Point mutations at the interface of a nanobody designed against the TUM protein

The starting design is a 116-residue nanobody (VHH) with no reliably predicted position on its target, isoform ORF95.5 of the SOS operon TUM protein. All structures here are computed, and every binding outcome is inferred from them rather than measured.

Target sequence: MKVNITLDKDQKIGQPVIDAFQCELTKRIQSVFPSTRVTVKKGSMTGVELMGFDKDSDREALDSILQEVWEDESWR

Starting design: QLQLVESGGGLVQAGGSLRLSCTASGSPLFMGWFRQGPGKEREFVAVIYAFGDITYYVDSVKGRFTISRDNAKNTLYLQMNSLKSEDTAVYYCAAKGDDSSMRRYWGKGTRVTVSS

Co-folded model of the target and the binder:
């Protein structure tokens, strides 16, 4: 399973923030999907690419993890 | 420091519509809306991520509220339709992840009152 996130290269998002987001997202995803590779990078084609998350329940789990990252104040 | 300024709140009759706006001074990873009703804790309403325009809503507003953004104006919107008295609250714009930190940032809020 793979999760690839591409952020707009023209946004002023610092590399330390990208690294922290990738690290935290990886920890949380791997607790549910142990073999998942997570990549967060800058590029011209913004978006989220998912490979191997074919079930609706898999997508729901990823959505919950993203919501937890949004809501959790402790990991900054 | 990321600045968030909300507008668009007001008094509206049940069944009516309002559109809230929030202008940001930068481009955070997450932008969204929380609300706090009278005597209640602040609750999540909706979020839009900086990537793929992925959106999520609390169940009580699904199908009625639409979150969107205009990247050219750094502006977040919440279109609220079919308003109910239980939607009465102060609505807060929130953001997380600016150019240097994963801080959470809050606006000062905009009041929405839905009369029956």
């Amino acid at each position: 399973m793979k999760v690839n996130i591409t952020l707009d290269k023209d946004q002023k998002i610092g590399q330390p923030v990208i690294d922290a987001f990738q690290c935290e997202l990886t920890k949380r995803i791997q607790s549910v999907f142990p073999s998942t590779r997570v990549t967060v990078k800058k590029g011209s084609m913004t978006g989220v690419e998912l490979m191997g998350f074919d079930k609706d329940s898999d997508r729901e789990a990823l959505d919950s993890i993203l919501q937890e990252v949004w809501e959790d104040e402790s990991w900054r | 420091q990321l600045q968030l300024v909300e507008s668009g709140g007001g008094l509206v009759q049940a069944g009516g519509s309002l559109r809230l706006s929030c202008t940001a001074s930068g481009s955070p990873l997450f932008m969204g809306w929380f609300r706090q009703g009278p005597g209640k804790e602040r609750e999540f309403v909706a979020v839009i991520y900086a990537f793929g325009d992925i959106t999520y809503y609390v169940d009580s507003v699904k199908g009625r509220f639409t979150i969107s953004r205009d990247n050219a104006k750094n502006t977040l919107y919440l279109q609220m339709n079919s308003l109910k008295s239980e939607d009465t609250a102060v609505y807060y714009c929130a953001a997380k992840g600016d150019d240097s930190s994963m801080r959470r940032y809050w606006g000062k809020g905009t009041r929405v009152t839905v009369s029956s």

Residues are numbered sequentially along each chain, not by an antibody scheme, and CDR1, CDR2 and CDR3 are the binder's variable loops. Each round mutates the best design so far, called the current lead, and is compared with it.

Round 1 changes A to W at position 94, at the base of CDR3, and D to A at position 98, within that loop. In this variant, predicted recognition of the target is poorer. Neither design has a dependable pose, so contacts cannot explain the result, and both mutations are dropped.

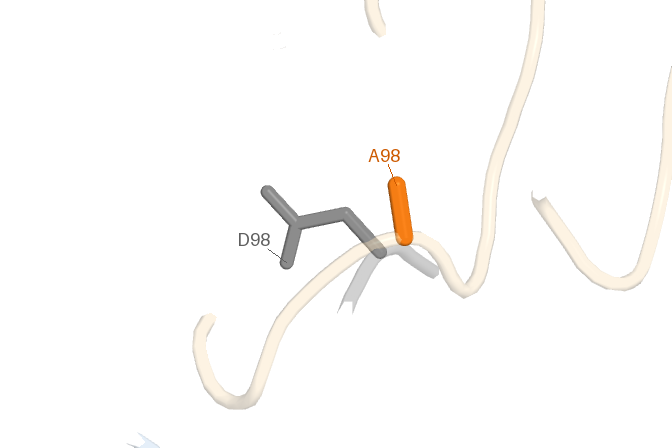
D to A at position 98, with the old binder overlaid on the new pose, the old side chain gray and the new one orange; target residues, blue in the close-ups, are here too distant to be drawn. Only one of the repeated predictions is pictured each time, with dashes for its possible hydrogen bonds; the text follows the consensus of the predictions, so the two can differ.

Round 2 changes F to W at position 30, in CDR1. Interaction with the target is predicted to be disfavored. The aromatic side chain grows, but the binder's placement stays uncertain and offers no explanation. The starting design remains the current lead.

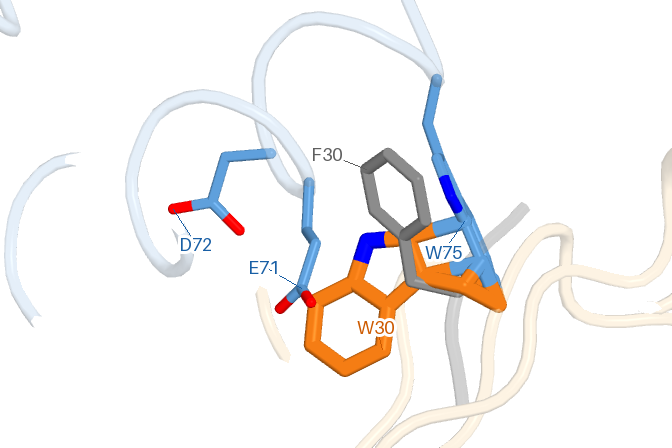
F to W at position 30 near target E71, D72 and W75, with the old binder overlaid on the new pose.

Round 3 changes Y to W at position 49, in CDR2, and R to H at position 104, in CDR3. With both present, the binder's hold is expected to stay about the same. The variant does adopt a defined pose: W49 rests against target F21 and L66, while H104 touches target W70, E71 and E73 and hydrogen bonds to the W70 backbone. These contacts bring no clear predicted advantage, and neither mutation is kept.

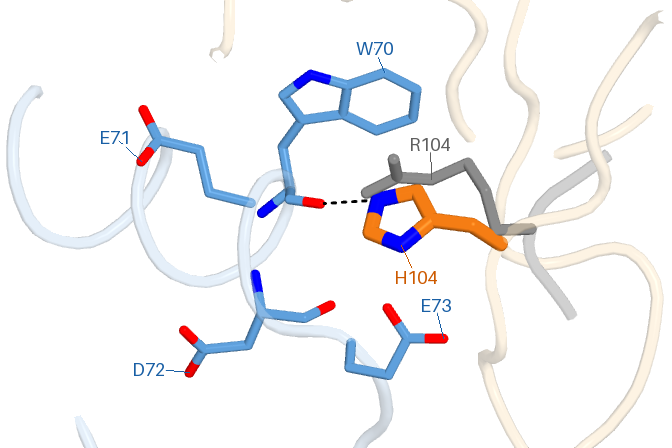
R to H at position 104, beside target W70, E71, D72 and E73.

Round 4 changes F to M at position 30. Predicted recognition is better in this variant, which becomes the current lead. The binder now has a defined pose, with M30 against V69 and W70 on a target helix. Since tryptophan fares worse than phenylalanine and methionine better, this spot probably suits a flexible hydrophobic chain more than a rigid ring.

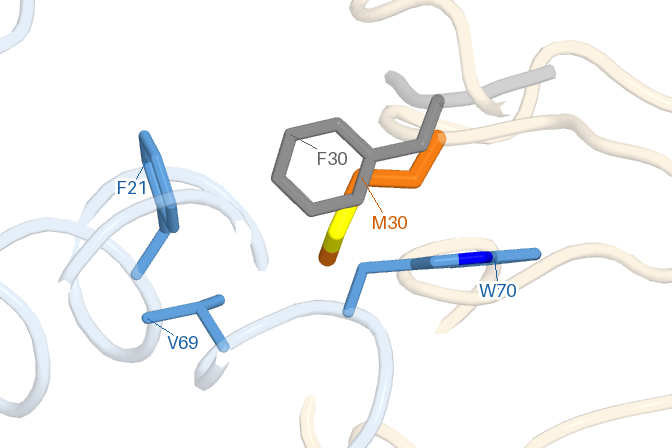
F to M at position 30, with target F21, V69 and W70.

Round 5 changes V to W at position 47, at the start of CDR2. Interaction is predicted to be strongly disfavored. V47 lies against target W70 in the current lead, whereas the variant cannot be placed reliably. There is probably no room for a second indole ring here, and valine stays.

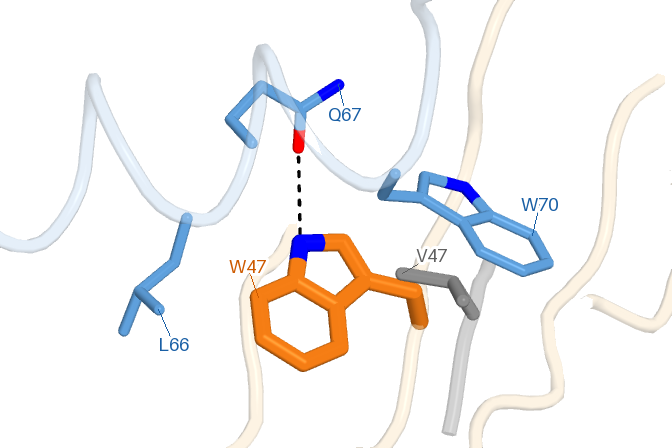
V to W at position 47, with target L66, Q67 and W70.

Round 6 changes K to N at position 96, in CDR3. With asparagine present, the modelled hold loosens greatly. K96 lies along target W70 and W75 and hydrogen bonds to the backbone of target V69 and D72; the variant has no settled pose. Asparagine is short and polar, and probably cannot replace the long aliphatic stem that lysine offers the two rings. Lysine is retained.

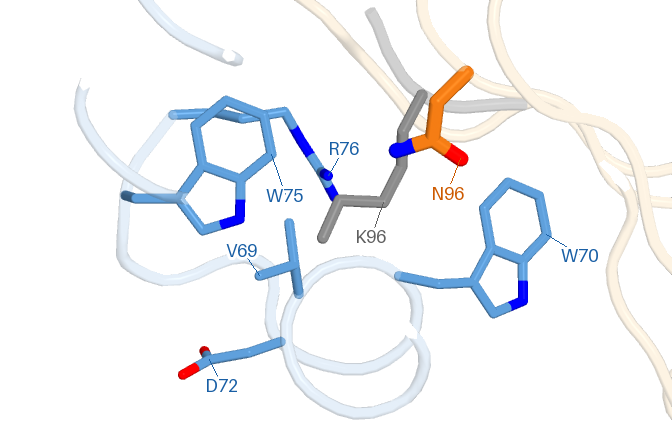
K to N at position 96, among target V69, W70, D72, W75 and R76.

Round 7 changes G to N at position 52, in CDR2, and G to F at position 97, in CDR3. Predicted recognition is much poorer, and the pair is discarded. In the current lead, G52 only grazes target G47, and G97 grazes target V17. The variant loses its defined pose. Either glycine may provide clearance or an unusual backbone turn, but their effects cannot be separated here.

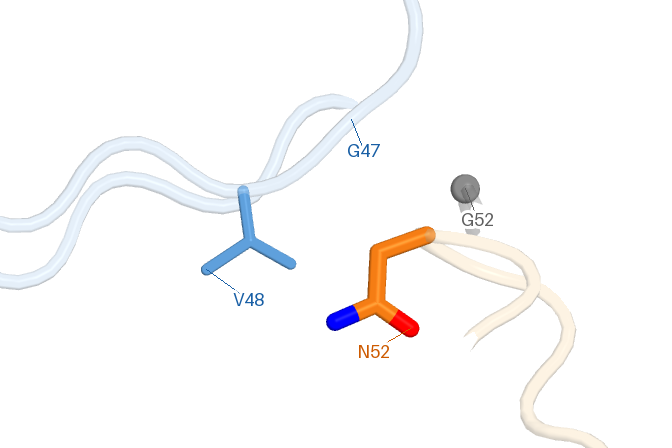
G to N at position 52 near target G47 and V48, with the variant overlaid on the earlier pose.

Round 8 changes A to S at position 50 and I to L at position 54, both in CDR2. Interaction is predicted to be strongly favored, and both mutations enter the current lead. Where A50 only brushes target Q11 and I13, the S50 hydroxyl hydrogen bonds to Q11. L54 meets target V48, as isoleucine does. Nearby, the backbones of binder S27 and P28 also gain hydrogen bonds to Q11, and binder L29 reaches target I13, while binder K96 gives up its bonds to target V69 and D72. The polar network around Q11 is a plausible source of the gain, although neither mutation is tested alone.

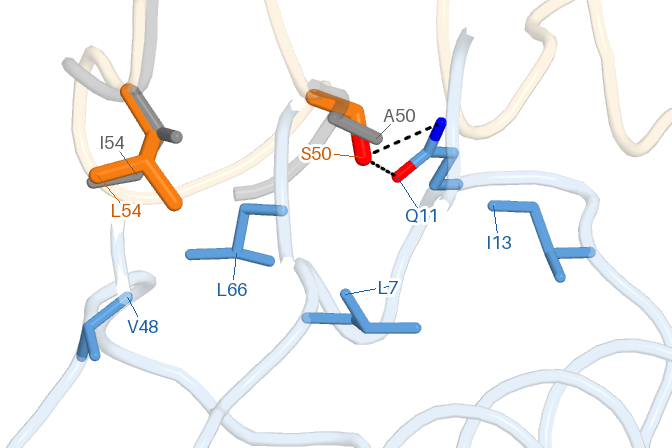
A to S at position 50 and I to L at position 54, with target L7, Q11, I13, V48 and L66.

Round 9 changes K to L at position 96. The binder's predicted hold is essentially unchanged, so lysine stays. Leucine still covers target W70 and W75 but lacks the hydrogen bond that lysine now makes to the W75 backbone. Elsewhere, a salt bridge to target E73 passes from binder R104 to R42, binder M30 and F34 gain contacts, and binder M102 leaves target R76. Since leucine is tolerated where asparagine is not, nonpolar contact with the tryptophans appears to matter more than charge.

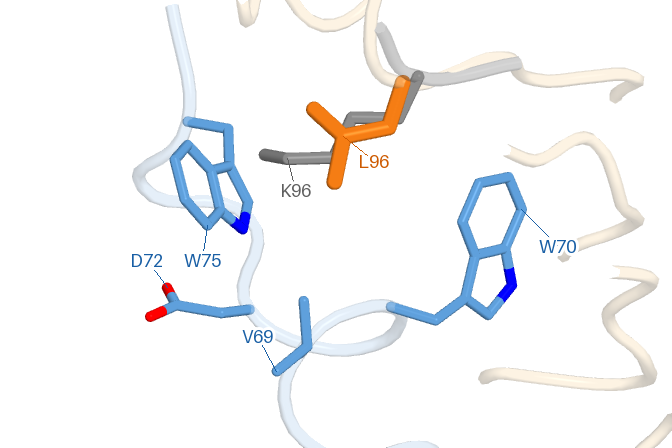
K to L at position 96, with target V69, W70, D72 and W75.

Round 10 changes D to E at position 99, in CDR3. Computed recognition is better, and the mutation is carried forward. Both acids lie against target K12 and share a main-chain hydrogen bond with target G14, so the local contacts do not explain the gain. Further off, binder R42 forms a salt bridge with target E73 and binder M102 reaches target A20, while binder L29 leaves target I13. The longer side chain may let the binder settle a little differently.

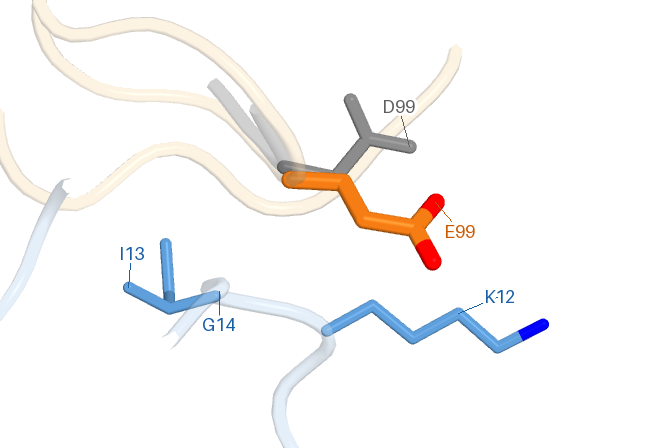
D to E at position 99, beside target K12, I13 and G14.

Round 11 changes S to G at position 50. Interaction is expected to be disfavored, and serine is kept. The hydrogen bond to target Q11 disappears, and glycine makes no consistent contact in its place. This suggests that the hydroxyl is useful, though added loop flexibility could also contribute.

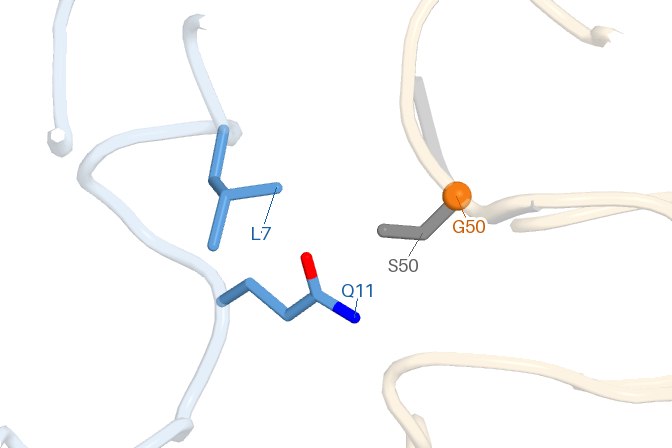
S to G at position 50, with target L7 and Q11.

Round 12 changes S to G at position 100 and M to W at position 102, both in CDR3. With the pair present, the predicted hold loosens sharply. Position 100 only skims target V17 in either form. M102 spans target V17, A20, F21, W75 and R76, whereas W102 misses V17 and F21. Binder K96 also loses its bond to the W75 backbone, and moving binder R103 away from the like charge of target R76 evidently does not compensate. Tryptophan may fit this hydrophobic patch poorly, but glycine could also loosen the loop. Neither is kept.

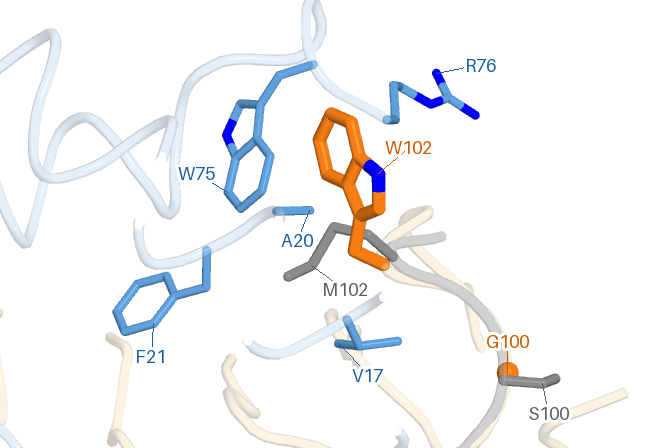
M to W at position 102 and S to G at position 100, with target V17, A20, F21, W75 and R76.

Round 13 changes G to F at position 32, just after CDR1, and S to R at position 101, in CDR3. Predicted recognition is far poorer, and the current lead stands. G32 has marginal contact with target W70, as S101 does with target V17, and the variant finds no reliable placement. Both mutations add considerable bulk, so crowding at either site is plausible.

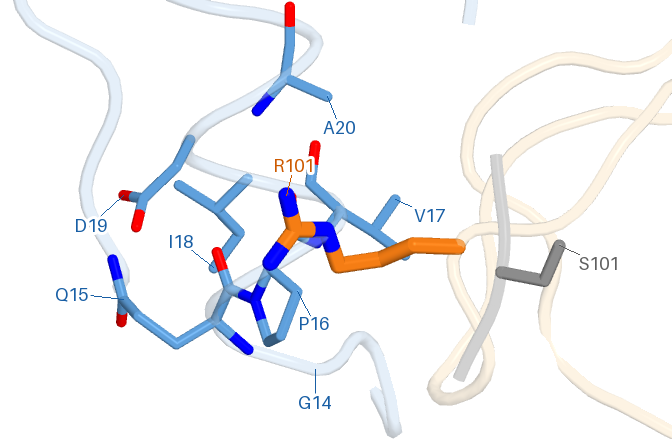
S to R at position 101 near target G14 through A20, with the variant overlaid on the earlier pose.

Round 14 changes Y to F at position 49. Interaction is predicted to be largely unaffected, and tyrosine remains. The ring still sits against target F21 and L66, and only the hydrogen bond to the L66 backbone is lost. The ring, more than the hydroxyl, therefore seems to do the work.

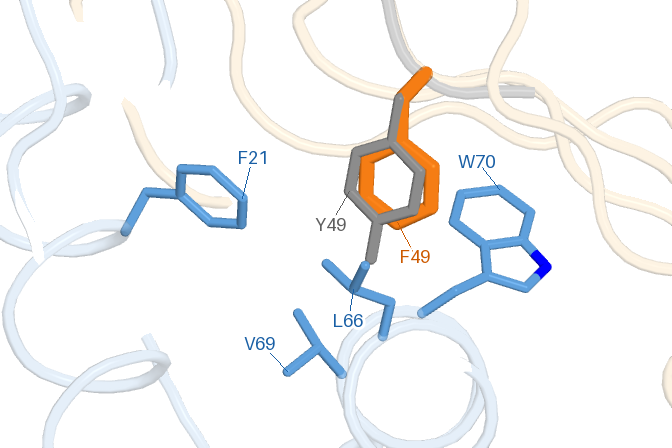
Y to F at position 49, with target F21, L66, V69 and W70.

Round 15 changes G to Y at position 97. With tyrosine present, the computed hold loosens greatly, so glycine stays. G97 lightly touches target I13 and V17, and the variant has no dependable pose. This mutation acts alone and echoes the phenylalanine variant of round 7, suggesting that the site lacks room for a ring or needs glycine's backbone freedom.

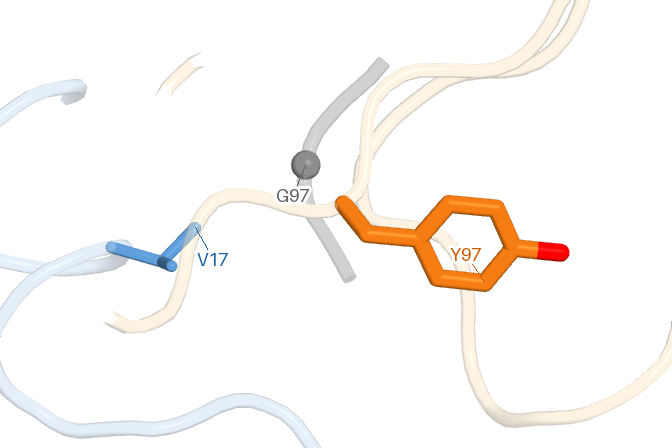
G to Y at position 97 near target V17, with the variant overlaid on the earlier pose.

Round 16 changes Y to F at position 49 and S to V at position 50. Modelled recognition is poorer, and neither mutation is adopted. F49 behaves as in round 14. V50 touches target Q11 but cannot hydrogen bond through its side chain, and the bonds from the binder's S27 and P28 backbones to Q11 vanish too, as does binder K96's contact with target W70. Because F49 alone is about neutral, valine is the likely cause, probably by disrupting the network around Q11.

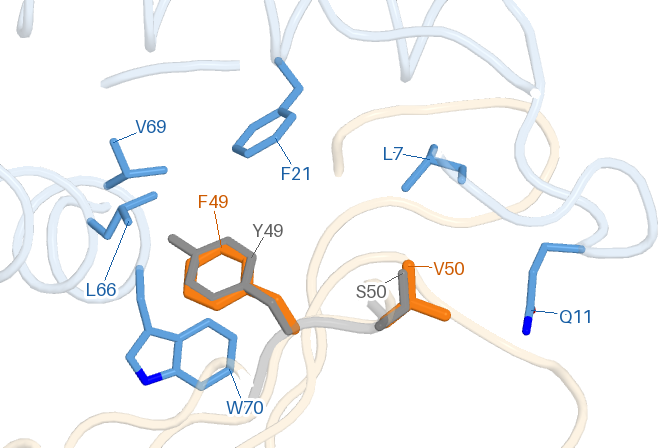
Y to F at position 49 and S to V at position 50, with target L7, Q11, F21, L66, V69 and W70.

Round 17 changes F to H at position 51, in CDR2. Interaction is predicted to be heavily disfavored. F51 nestles among the hydrophobic target residues I5, L7, F21 and V48. H51 instead meets target D8 and T46, hydrogen bonding to T46, and contacts shift elsewhere, with both gains and losses. The more polar ring probably leaves the hydrophobic pocket unfilled, a cost the new bond does not repay. Phenylalanine is retained.

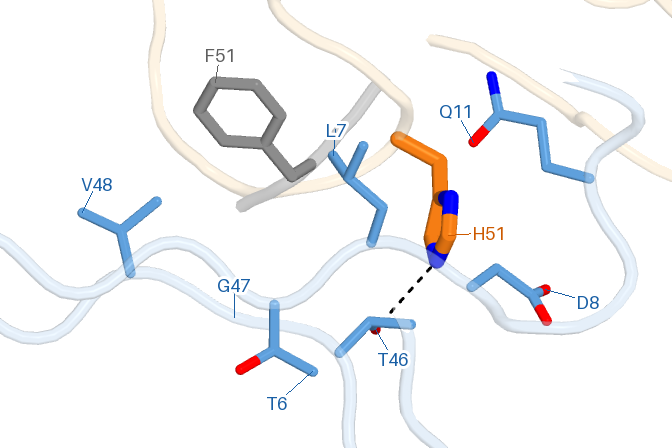
F to H at position 51, with target L7, D8, T46, V48 and their neighbors.

Round 18 changes Y to T at position 49 and Y to N at position 56, at the far end of CDR2. With both present, the hold is expected to loosen, and the tyrosines stay. T49 still touches target L66 but loses F21 and the backbone hydrogen bond. Y56 lies across target D63, L66 and Q67 and bonds to D63; N56 bonds to Q67 and the D63 backbone but no longer reaches L66. The salt bridge from binder R42 to target E73 also goes, amid other shifts. Reduced aromatic coverage is a reasonable explanation, though neither mutation can be singled out.

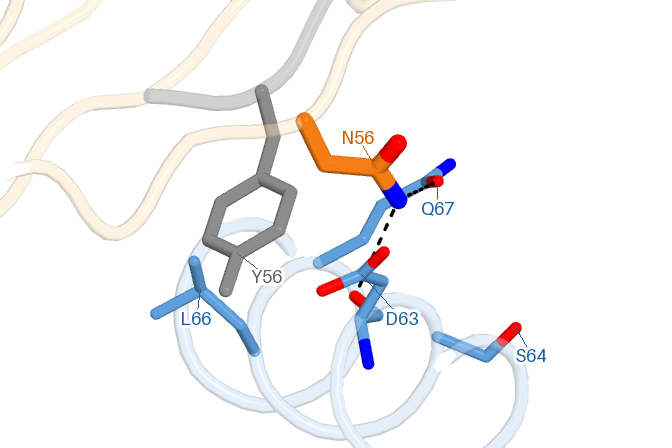
Y to N at position 56, with target D63, S64, L66 and Q67.

Round 19 changes S to Y at position 27, in CDR1. Predicted recognition is about the same, and serine is kept. The backbone hydrogen bond to target Q11 survives, while the side-chain bond gives way to ring contact with that residue. The main chain may be what matters most here.

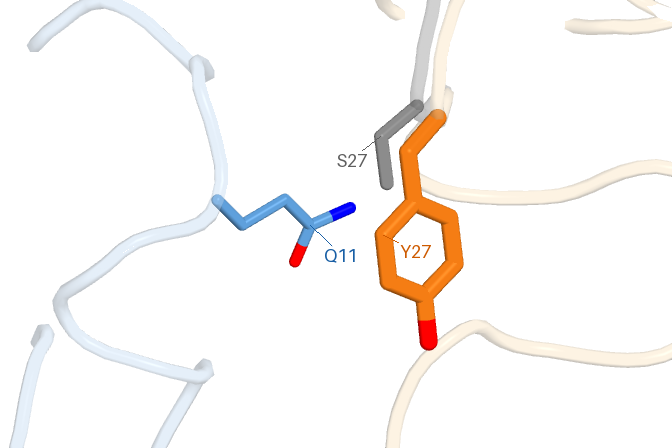
S to Y at position 27, beside target Q11.

The best design overall is the one from round 10, which carries F to M at position 30, A to S at position 50, I to L at position 54 and D to E at position 99. It is predicted to bind far better than the starting design, and its interface is modelled with confidence.

Final design: QLQLVESGGGLVQAGGSLRLSCTASGSPLMMGWFRQGPGKEREFVAVIYSFGDLTYYVDSVKGRFTISRDNAKNTLYLQMNSLKSEDTAVYYCAAKGDESSMRRYWGKGTRVTVSS

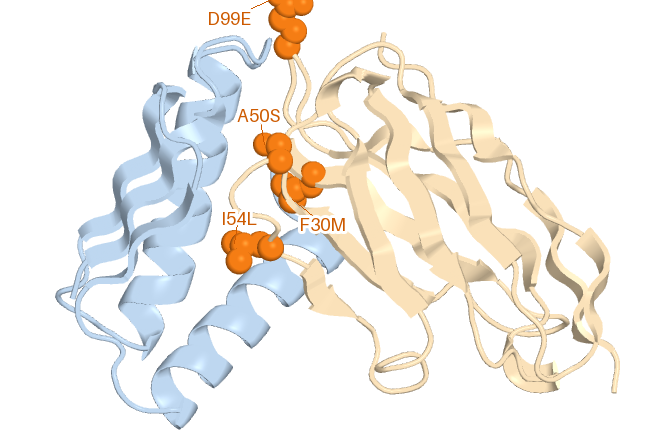
The final complex, with the target pale blue, the binder pale orange and the side chains that differ from the start as orange spheres.

The predictions favor a binder that covers two adjoining hydrophobic areas of the target. Around target W70 and W75 lie binder M30, F34, F44, V47, A94, K96 and R104. Position 30 prefers methionine to the aromatic rings tried, 47 prefers compact valine to tryptophan, and 96 suits a substantial aliphatic chain, whether lysine or leucine. The area around target I5, L7, F21, V48 and L66 calls for phenylalanine at 51 and appears to suit a ring at 49, with L54 and Y56 alongside. Binder M102 links the two areas.

Among polar contacts, the predictions favor serine at 50, which joins the backbones of binder S27 and P28 in hydrogen bonding to target Q11, and glutamate over aspartate at 99. They disfavor glycine or valine at 50, histidine at 51, asparagine at 96 and large rings at 47 or 97. Paired mutations also suggest caution about added bulk at 32, 52, 94, 101 and 102, and about shrinking both tyrosines at 49 and 56. A small residue with little target contact does not necessarily mark room for a larger one.